Mutations in a nanobody directed at ribosomal protein uS8

The nanobody covers a patch of loops and adjoining strand edges on small ribosomal subunit protein uS8 from a Candidatus Liptonbacteria bacterium, a surface that mixes hydrophobic and charged side chains. All structures and binding effects described here come from computation, and none has been measured.

Target sequence: MYYDLLPKIKNAVLARKASLIVPFSRMNFEVAKVLVKGKYLRDVQKKVINRHNFLEIKIAYLDNQPFLTNFKIFSKPSRHIYVNYRELRSVRNGYGLAILSTPKGILDNREAKKNKVGGEYLFEVW

Starting nanobody sequence: QVQLVESGGGLVQPGGSLRLSCAASGITLSDNLYGWYRQAPGKQRELVARSLRNGRLRYADSVKGRFTISRDNDKSTVYLQMNSLKPEDTAVYYCNIVDLNVPDGPYYESWGQGTQVTVSS

Folding the sequences together gives this model.
Amino acid sequence: MYYDLLPKIKNAVLARKASLIVPFSRMNFEVAKVLVKGKYLRDVQKKVINRHNFLEIKIAYLDNQPFLTNFKIFSKPSRHIYVNYRELRSVRNGYGLAILSTPKGILDNREAKKNKVGGEYLFEVW
Amino acid sequence: QVQLVESGGGLVQPGGSLRLSCAASGITLSDNLYGWYRQAPGKQRELVARSLRNGRLRYADSVKGRFTISRDNDKSTVYLQMNSLKPEDTAVYYCNIVDLNVPDGPYYESWGQGTQVTVSS
Repeated sequence: MYYDLLPKIKNAVLARKASLIVPFSRMNFEVAKVLVKGKYLRDVQKKVINRHNFLEIKIAYLDNQPFLTNFKIFSKPSRHIYVNYRELRSVRNGYGLAILSTPKGILDNREAKKNKVGGEYLFEVW
Repeated sequence: QVQLVESGGGLVQPGGSLRLSCAASGITLSDNLYGWYRQAPGKQRELVARSLRNGRLRYADSVKGRFTISRDNDKSTVYLQMNSLKPEDTAVYYCNIVDLNVPDGPYYESWGQGTQVTVSS
């Protein structure tokens, strides 16, 4: 789940790692792909290691500075937050992204608004 | 095709000021990252100032408080205001644009040809 994935990414960034490997999940793969499209991550690939499925996530840096600096989790196992697409606002004056689970898949706030779909508000990155 | 042309360099006395300009064509600045780097003879290119993905600016420690990076999106121009110049600021200054709107793979960097800044009595 993304609430386990995001801390692992932040720890890898703090350790200045080029990449990390985590167990595969469909949800984490879809989340990572949206973060790659948003240029917060460099790449994500599904890998098979010793007959088990993993994700290799490559961290994006520019001049030793990470593109993904922090995150905030909104939907948790104890509380799920849902929003209409009309309620979507820019994140950090346009410098961040919100990630949603929608009927059209995992989308960022810009795509969710463009497609006029709401859903579960998962987390923000910046 | 992205092209970056720096200007505003020259010879200046210590304590003086210069304003560098970087005219960008073939790219919009508002969605992308911008920066200035410099290279002194016999040294590696180093960061001077740049925008970050989170909307903040980063400066090299050696220029903090003296240099200011800015942009004008309508003019497609990046600036570097350099005050209280020192001989160690002597270098070729390069403009850098990081294009975040590439459809595949990582970001794309563009560089200008550089403008000479010489600080000498």

Numbering runs sequentially along each chain and follows no antibody scheme. In the starting model, the target's Leu62 meets the binder's Arg50, Val98 and Tyr107, while the target's Phe67 meets the binder's Leu33, Arg53, Leu100 and Tyr107. The CDR3 backbone forms hydrogen bonds with target Lys39. Each variant is made from the current lead, initially this design, and compared with it.

G105E, in CDR3, leaves predicted binding about the same. Glutamate keeps the hydrogen bond that glycine made to target Lys39, as expected for a bond through the backbone. Framework Tyr37 gains a hydrogen bond to target Asp63 without evident benefit, and the mutation is not retained.

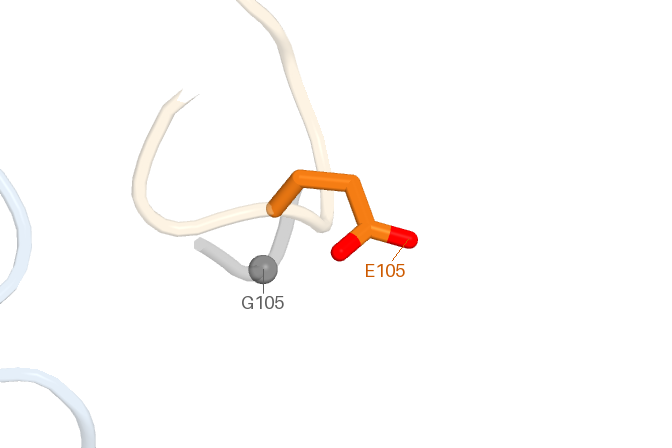
G105E is shown with no target residue near enough to draw; in the close-ups, old side chains are gray, new ones orange and target residues blue. These views use one predicted model apiece and draw its polar contacts as dashes; the text goes by what most predictions agree on, which may be fewer bonds.

L33G + R53K produces a large predicted loss. Leu33 in CDR1 rested against target Phe67, and Arg53 in CDR2 hydrogen-bonded to the backbone of target Gly38 and Lys39 while lying against Tyr40 and Phe67. The variant cannot be placed reliably on the target. Stripping away the leucine side chain may uncover Phe67, but the two mutations are not separated here.

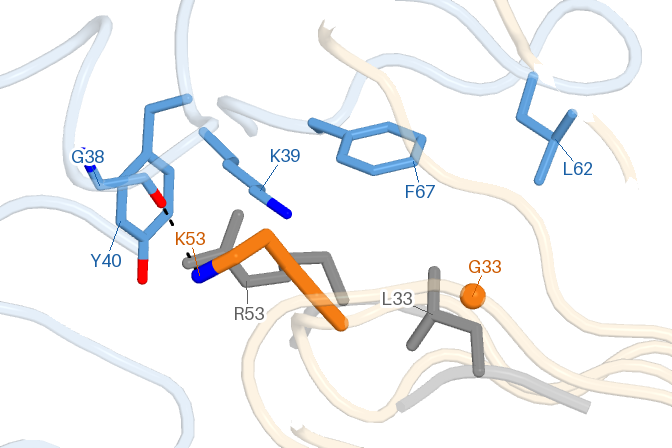
L33G + R53K is shown with target Gly38, Lys39, Tyr40, Leu62 and Phe67.

A predicted loss follows from V98I + L100I, both in CDR3. Val98 contacted target Leu62, and Leu100 contacted target Lys39 and Phe67; the variant has no dependable binding geometry. Both sites remain hydrophobic, so added bulk at 98 or altered branching at 100 may be responsible.

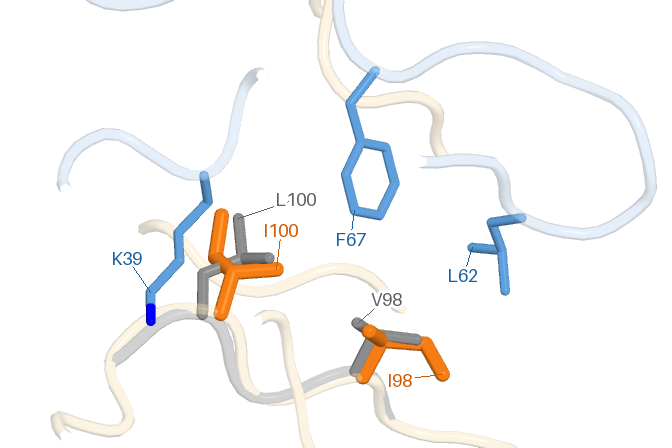
V98I + L100I is shown with target Lys39, Leu62 and Phe67.

With R53Y + G105L, the predicted loss is large. The model no longer settles on a clear arrangement of the complex. A rigid tyrosine may be unable to reach the target's Gly38 and Lys39 backbone as arginine did, although leucine could also disturb the CDR3 turn where Gly105 bonded to Lys39.

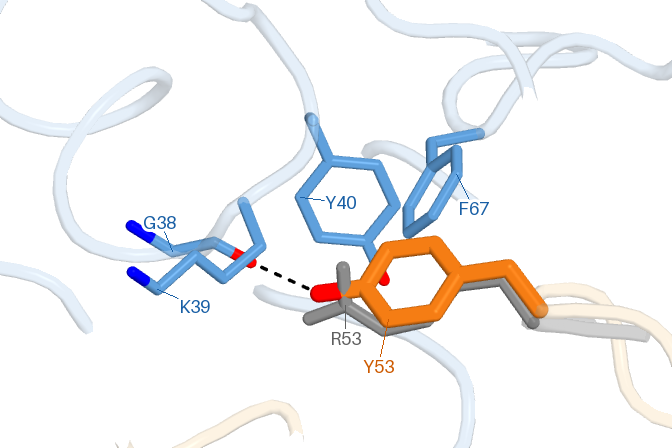
The R53Y mutation is shown with target Gly38, Lys39, Tyr40 and Phe67.

Y107D, in CDR3, gives a large predicted loss on its own. Tyr107 lay against target Leu62 and Phe67 and hydrogen-bonded to the backbone of Tyr61. The variant's placement is uncertain, probably because a short, charged aspartate cannot cover these hydrophobic side chains and is costly to bury beside them.

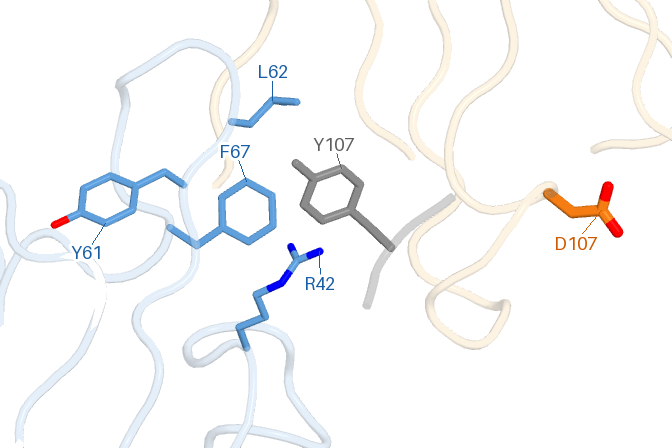
Y107D is overlaid on the earlier design's pose, with target Arg42, Tyr61, Leu62 and Phe67.

Y107F makes no appreciable difference to predicted binding. Phenylalanine keeps the contacts with target Leu62 and Phe67 but gives up the bond to Tyr61, suggesting that the ring matters more than the hydroxyl. Elsewhere, the binder's Tyr37 and Arg50 gain polar interactions with target Asp63, and its Leu52 leaves target Gln65. The lead keeps tyrosine.

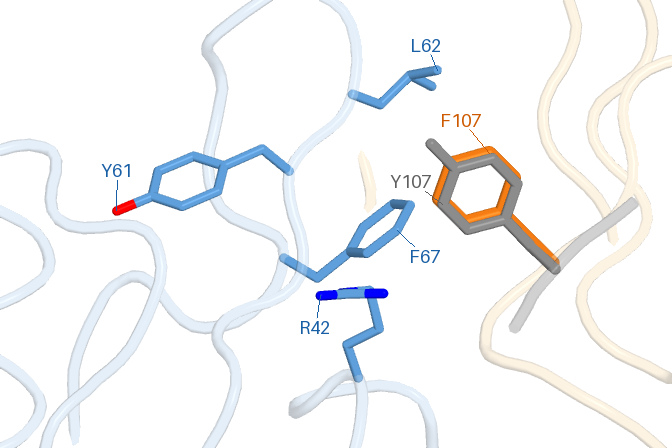
Y107F is shown with target Arg42, Tyr61, Leu62 and Phe67.

R56G + Y108R yields a predicted gain and becomes the current lead. Neither position 56 in CDR2 nor position 108 in CDR3 contacts the target consistently, before or after. Binder Tyr37 gains a hydrogen bond to target Asp63, but that bond also appeared in neutral variants. The contacts do not explain the gain, and neither mutation can be credited alone.

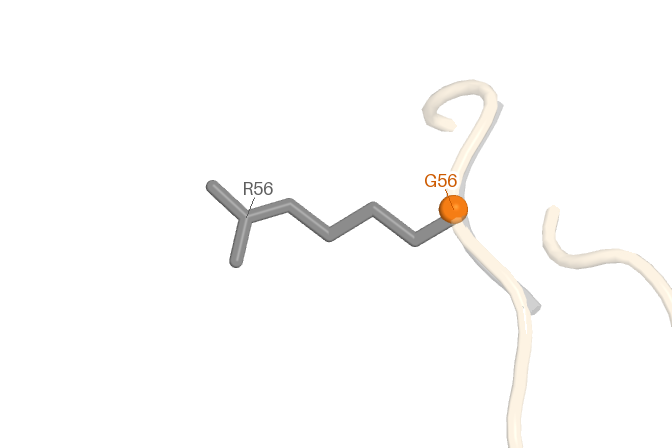
The R56G mutation is shown, with no target residue close enough to draw.

Predicted binding holds steady with R58T, in CDR2. Arg58 lay against target Gln65, whereas the shorter threonine makes no lasting contact, so this interaction appears dispensable. The lead is unchanged.

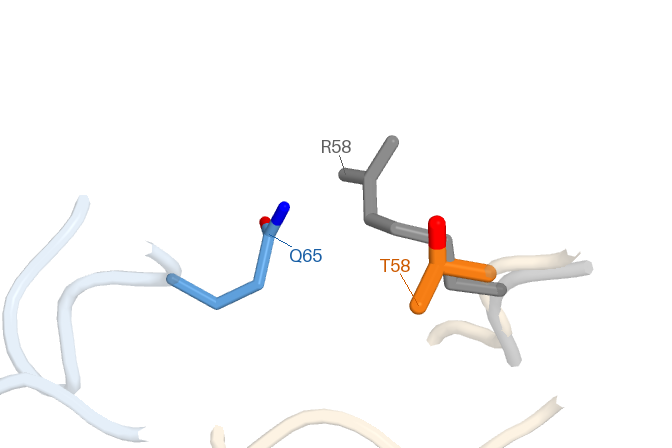
R58T is shown with target Gln65.

R108S is likewise neutral in the prediction and is not carried forward. Neither side chain engages the target steadily, though binder Arg53 loses its bond to the target's Lys39 backbone. The earlier gain therefore does not seem to require arginine at 108.

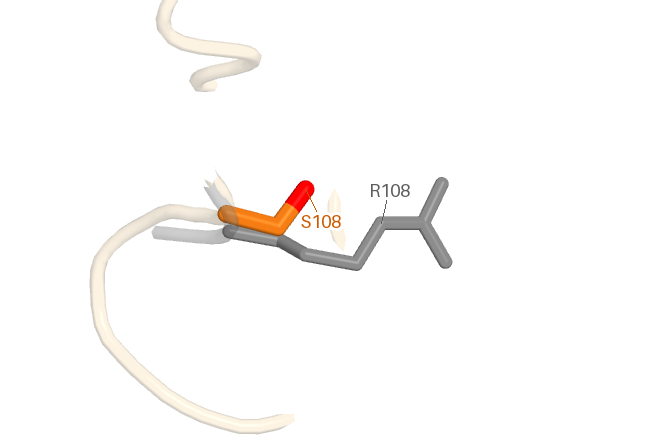
R108S is shown, with no target residue within drawing range.

P106E, in CDR3, brings a predicted gain and joins the current lead. Pro106 rested against target Arg42; Glu106 instead hydrogen-bonds through its backbone to target Lys39. Binder Asp104 also gains a backbone bond to Lys39, while Gly105 and Arg53 lose their bonds to that residue. Removing the proline ring may let the loop rearrange around the lysine, and a negative charge suits the basic surroundings.

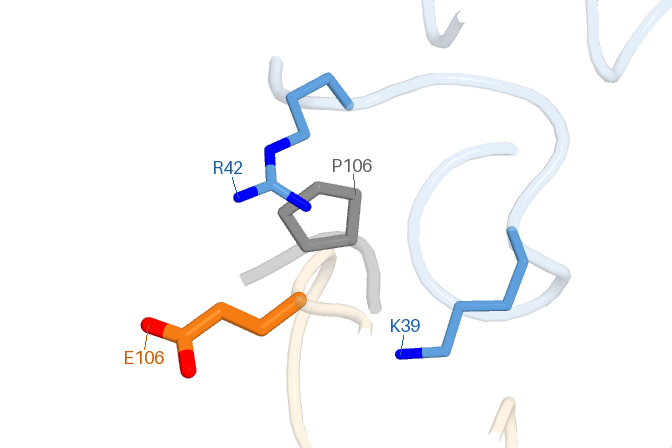
P106E is shown with target Lys39 and Arg42.

V98A adds a predicted gain and is also retained. Alanine only grazes target Leu62, which valine contacted more fully, but binder Leu100 gains a backbone hydrogen bond to target Lys39. A smaller side chain may let CDR3 settle more favorably, a reading consistent with the loss in the pair that included the larger Ile98.

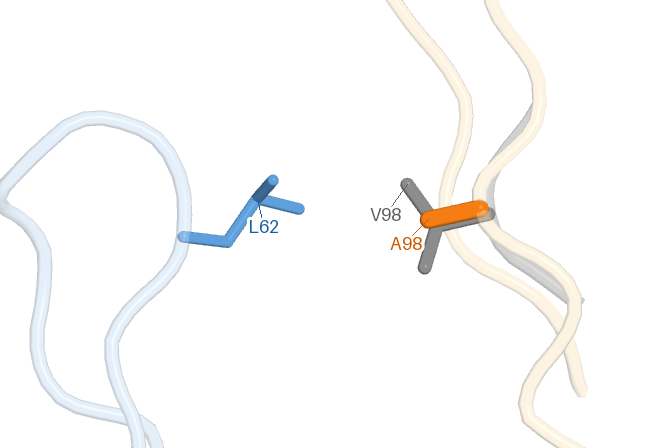
V98A is shown with target Leu62.

For E109F, in CDR3, the outcome is a predicted loss. Phenylalanine sits against target Leu62, which glutamate only brushed, and binder Arg50 gains a salt bridge to target Asp63. Binder Tyr107 loses its bond to the target's Tyr61 backbone, though Y107F tolerated that. The new ring may crowd its neighbors, but the contacts leave the cause unclear.

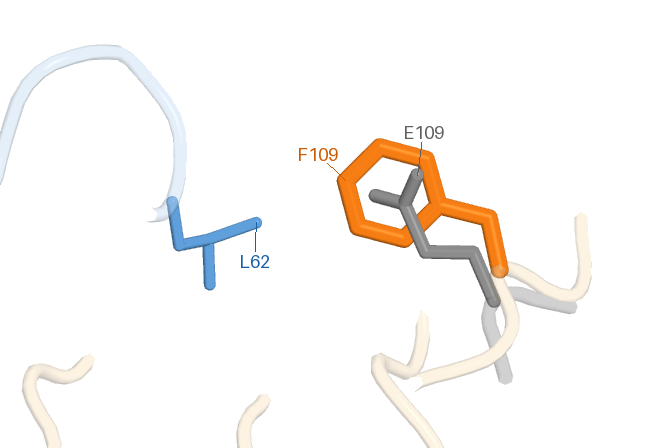
E109F is shown with target Leu62.

R53K, made singly, leaves predicted binding essentially level and is not adopted. Lysine keeps the bond to the target's Gly38 backbone and the contacts with Tyr40 and Phe67, and it touches Lys39, but it lacks the hydrogen bond that arginine makes to Tyr40 in this lead. Binder Asp99 gains a salt bridge to target Lys39 as Val102, Asp104 and Glu106 lose their backbone bonds to it. This tolerance points to L33G as the likelier cause of the earlier paired loss, although the lead has since changed.

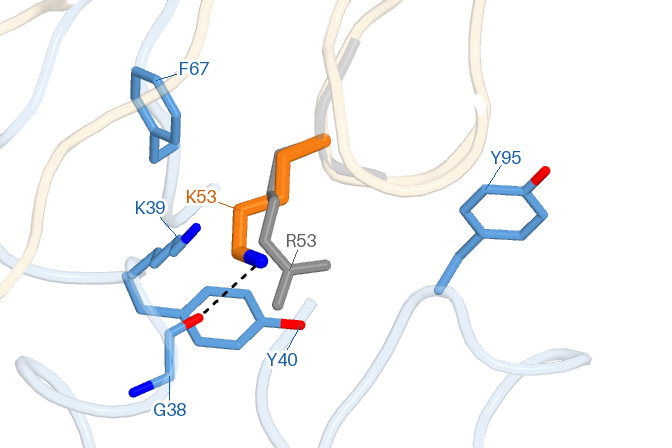
R53K is shown with target Gly38, Lys39, Tyr40, Phe67 and Tyr95.

R58H + Y107N results in a large predicted loss. Arg58 touched target Gln65, and Tyr107 spanned target Arg42, Leu62 and Phe67 while bonding to the Tyr61 backbone; the variant has no trustworthy docked position. Given the results for R58T and Y107D, replacing the ring with a small polar side chain is the more plausible cause.

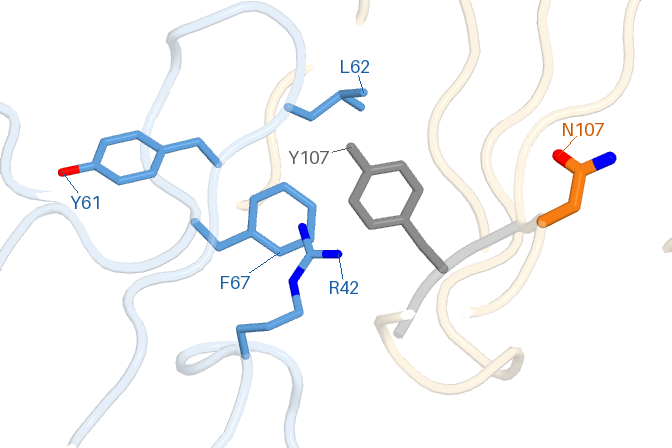
The Y107N mutation is overlaid on the earlier design's pose, with target Arg42, Tyr61, Leu62 and Phe67.

A large predicted loss accompanies G55Y, in CDR2. Gly55 made only glancing contact with target Tyr95, and with tyrosine the complex is no longer modelled with confidence. There may be no room for a ring, or the turn may need a backbone shape that favors glycine.

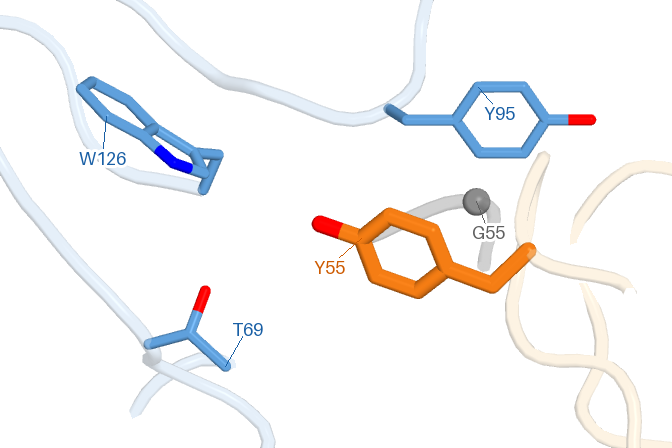
G55Y is overlaid on the earlier design's pose, with target Thr69, Tyr95 and Trp126.

R50W + R53F, both in CDR2, incurs a large predicted loss. Arg50 lay against target Leu62, and Arg53 hydrogen-bonded to target Gly38 and Tyr40 beside Phe67. No reliable binding mode remains. Phenylalanine cannot supply those bonds, and tryptophan may crowd Leu62, but their separate effects are unknown.

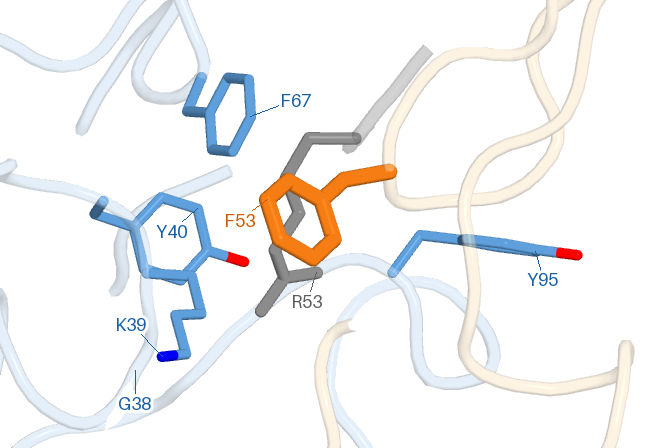
The R53F mutation is overlaid on the earlier design's pose, with target Gly38, Lys39, Tyr40, Phe67 and Tyr95.

R58L has little effect on predicted binding and is not retained. Leucine preserves arginine's contact with target Gln65. Together with R58T, this suggests that position 58 needs neither a charge nor that contact.

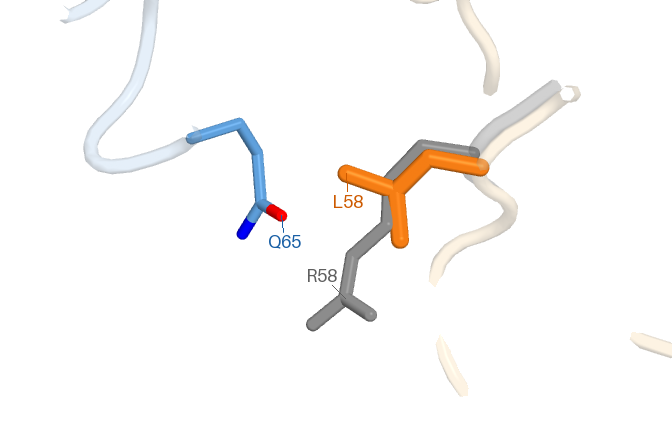
R58L is shown with target Gln65.

The best design overall carries R56G + V98A + P106E + Y108R and shows a large predicted gain over the start, with a confidently modelled interface.

Final nanobody sequence: QVQLVESGGGLVQPGGSLRLSCAASGITLSDNLYGWYRQAPGKQRELVARSLRNGGLRYADSVKGRFTISRDNDKSTVYLQMNSLKPEDTAVYYCNIADLNVPDGEYRESWGQGTQVTVSS

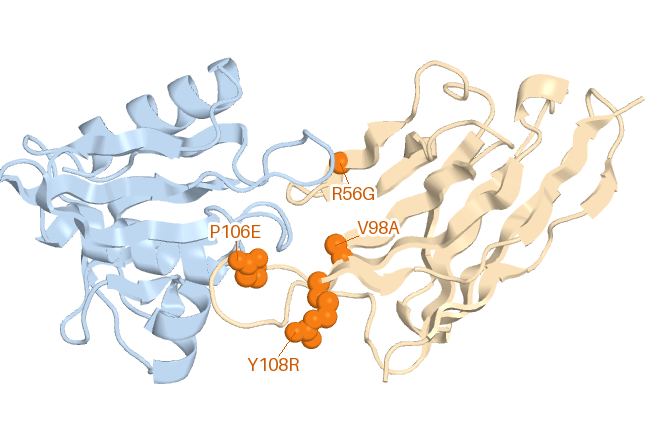
The whole final complex is shown with the target in pale blue, the binder in pale orange and side chains that differ from the start as orange spheres.

The predictions favor a binder that covers target Leu62 and Phe67 with an aromatic ring at 107, either tyrosine or phenylalanine, supported by Leu33, Leu100 and Arg50, none of which was mutated alone. Position 53 suits a long, flexible hydrogen-bond donor, arginine or lysine, that reaches the target's Gly38 backbone. In the final model, CDR3 surrounds target Lys39 with backbone bonds from residues 100, 102, 104 and 106. The favored loop has a small alanine at 98 and a glutamate at 106, which in this model also forms a salt bridge with target Arg42.

Positions 58 and 108 tolerate the single substitutions tried, as does 105 with glutamate. The predictions argue against small polar or charged residues at 107 and bulky rings at 55 or 109. On the weaker evidence of paired mutations, they also disfavor aromatics at 50 or 53, glycine at 33 and isoleucine at 98 or 100.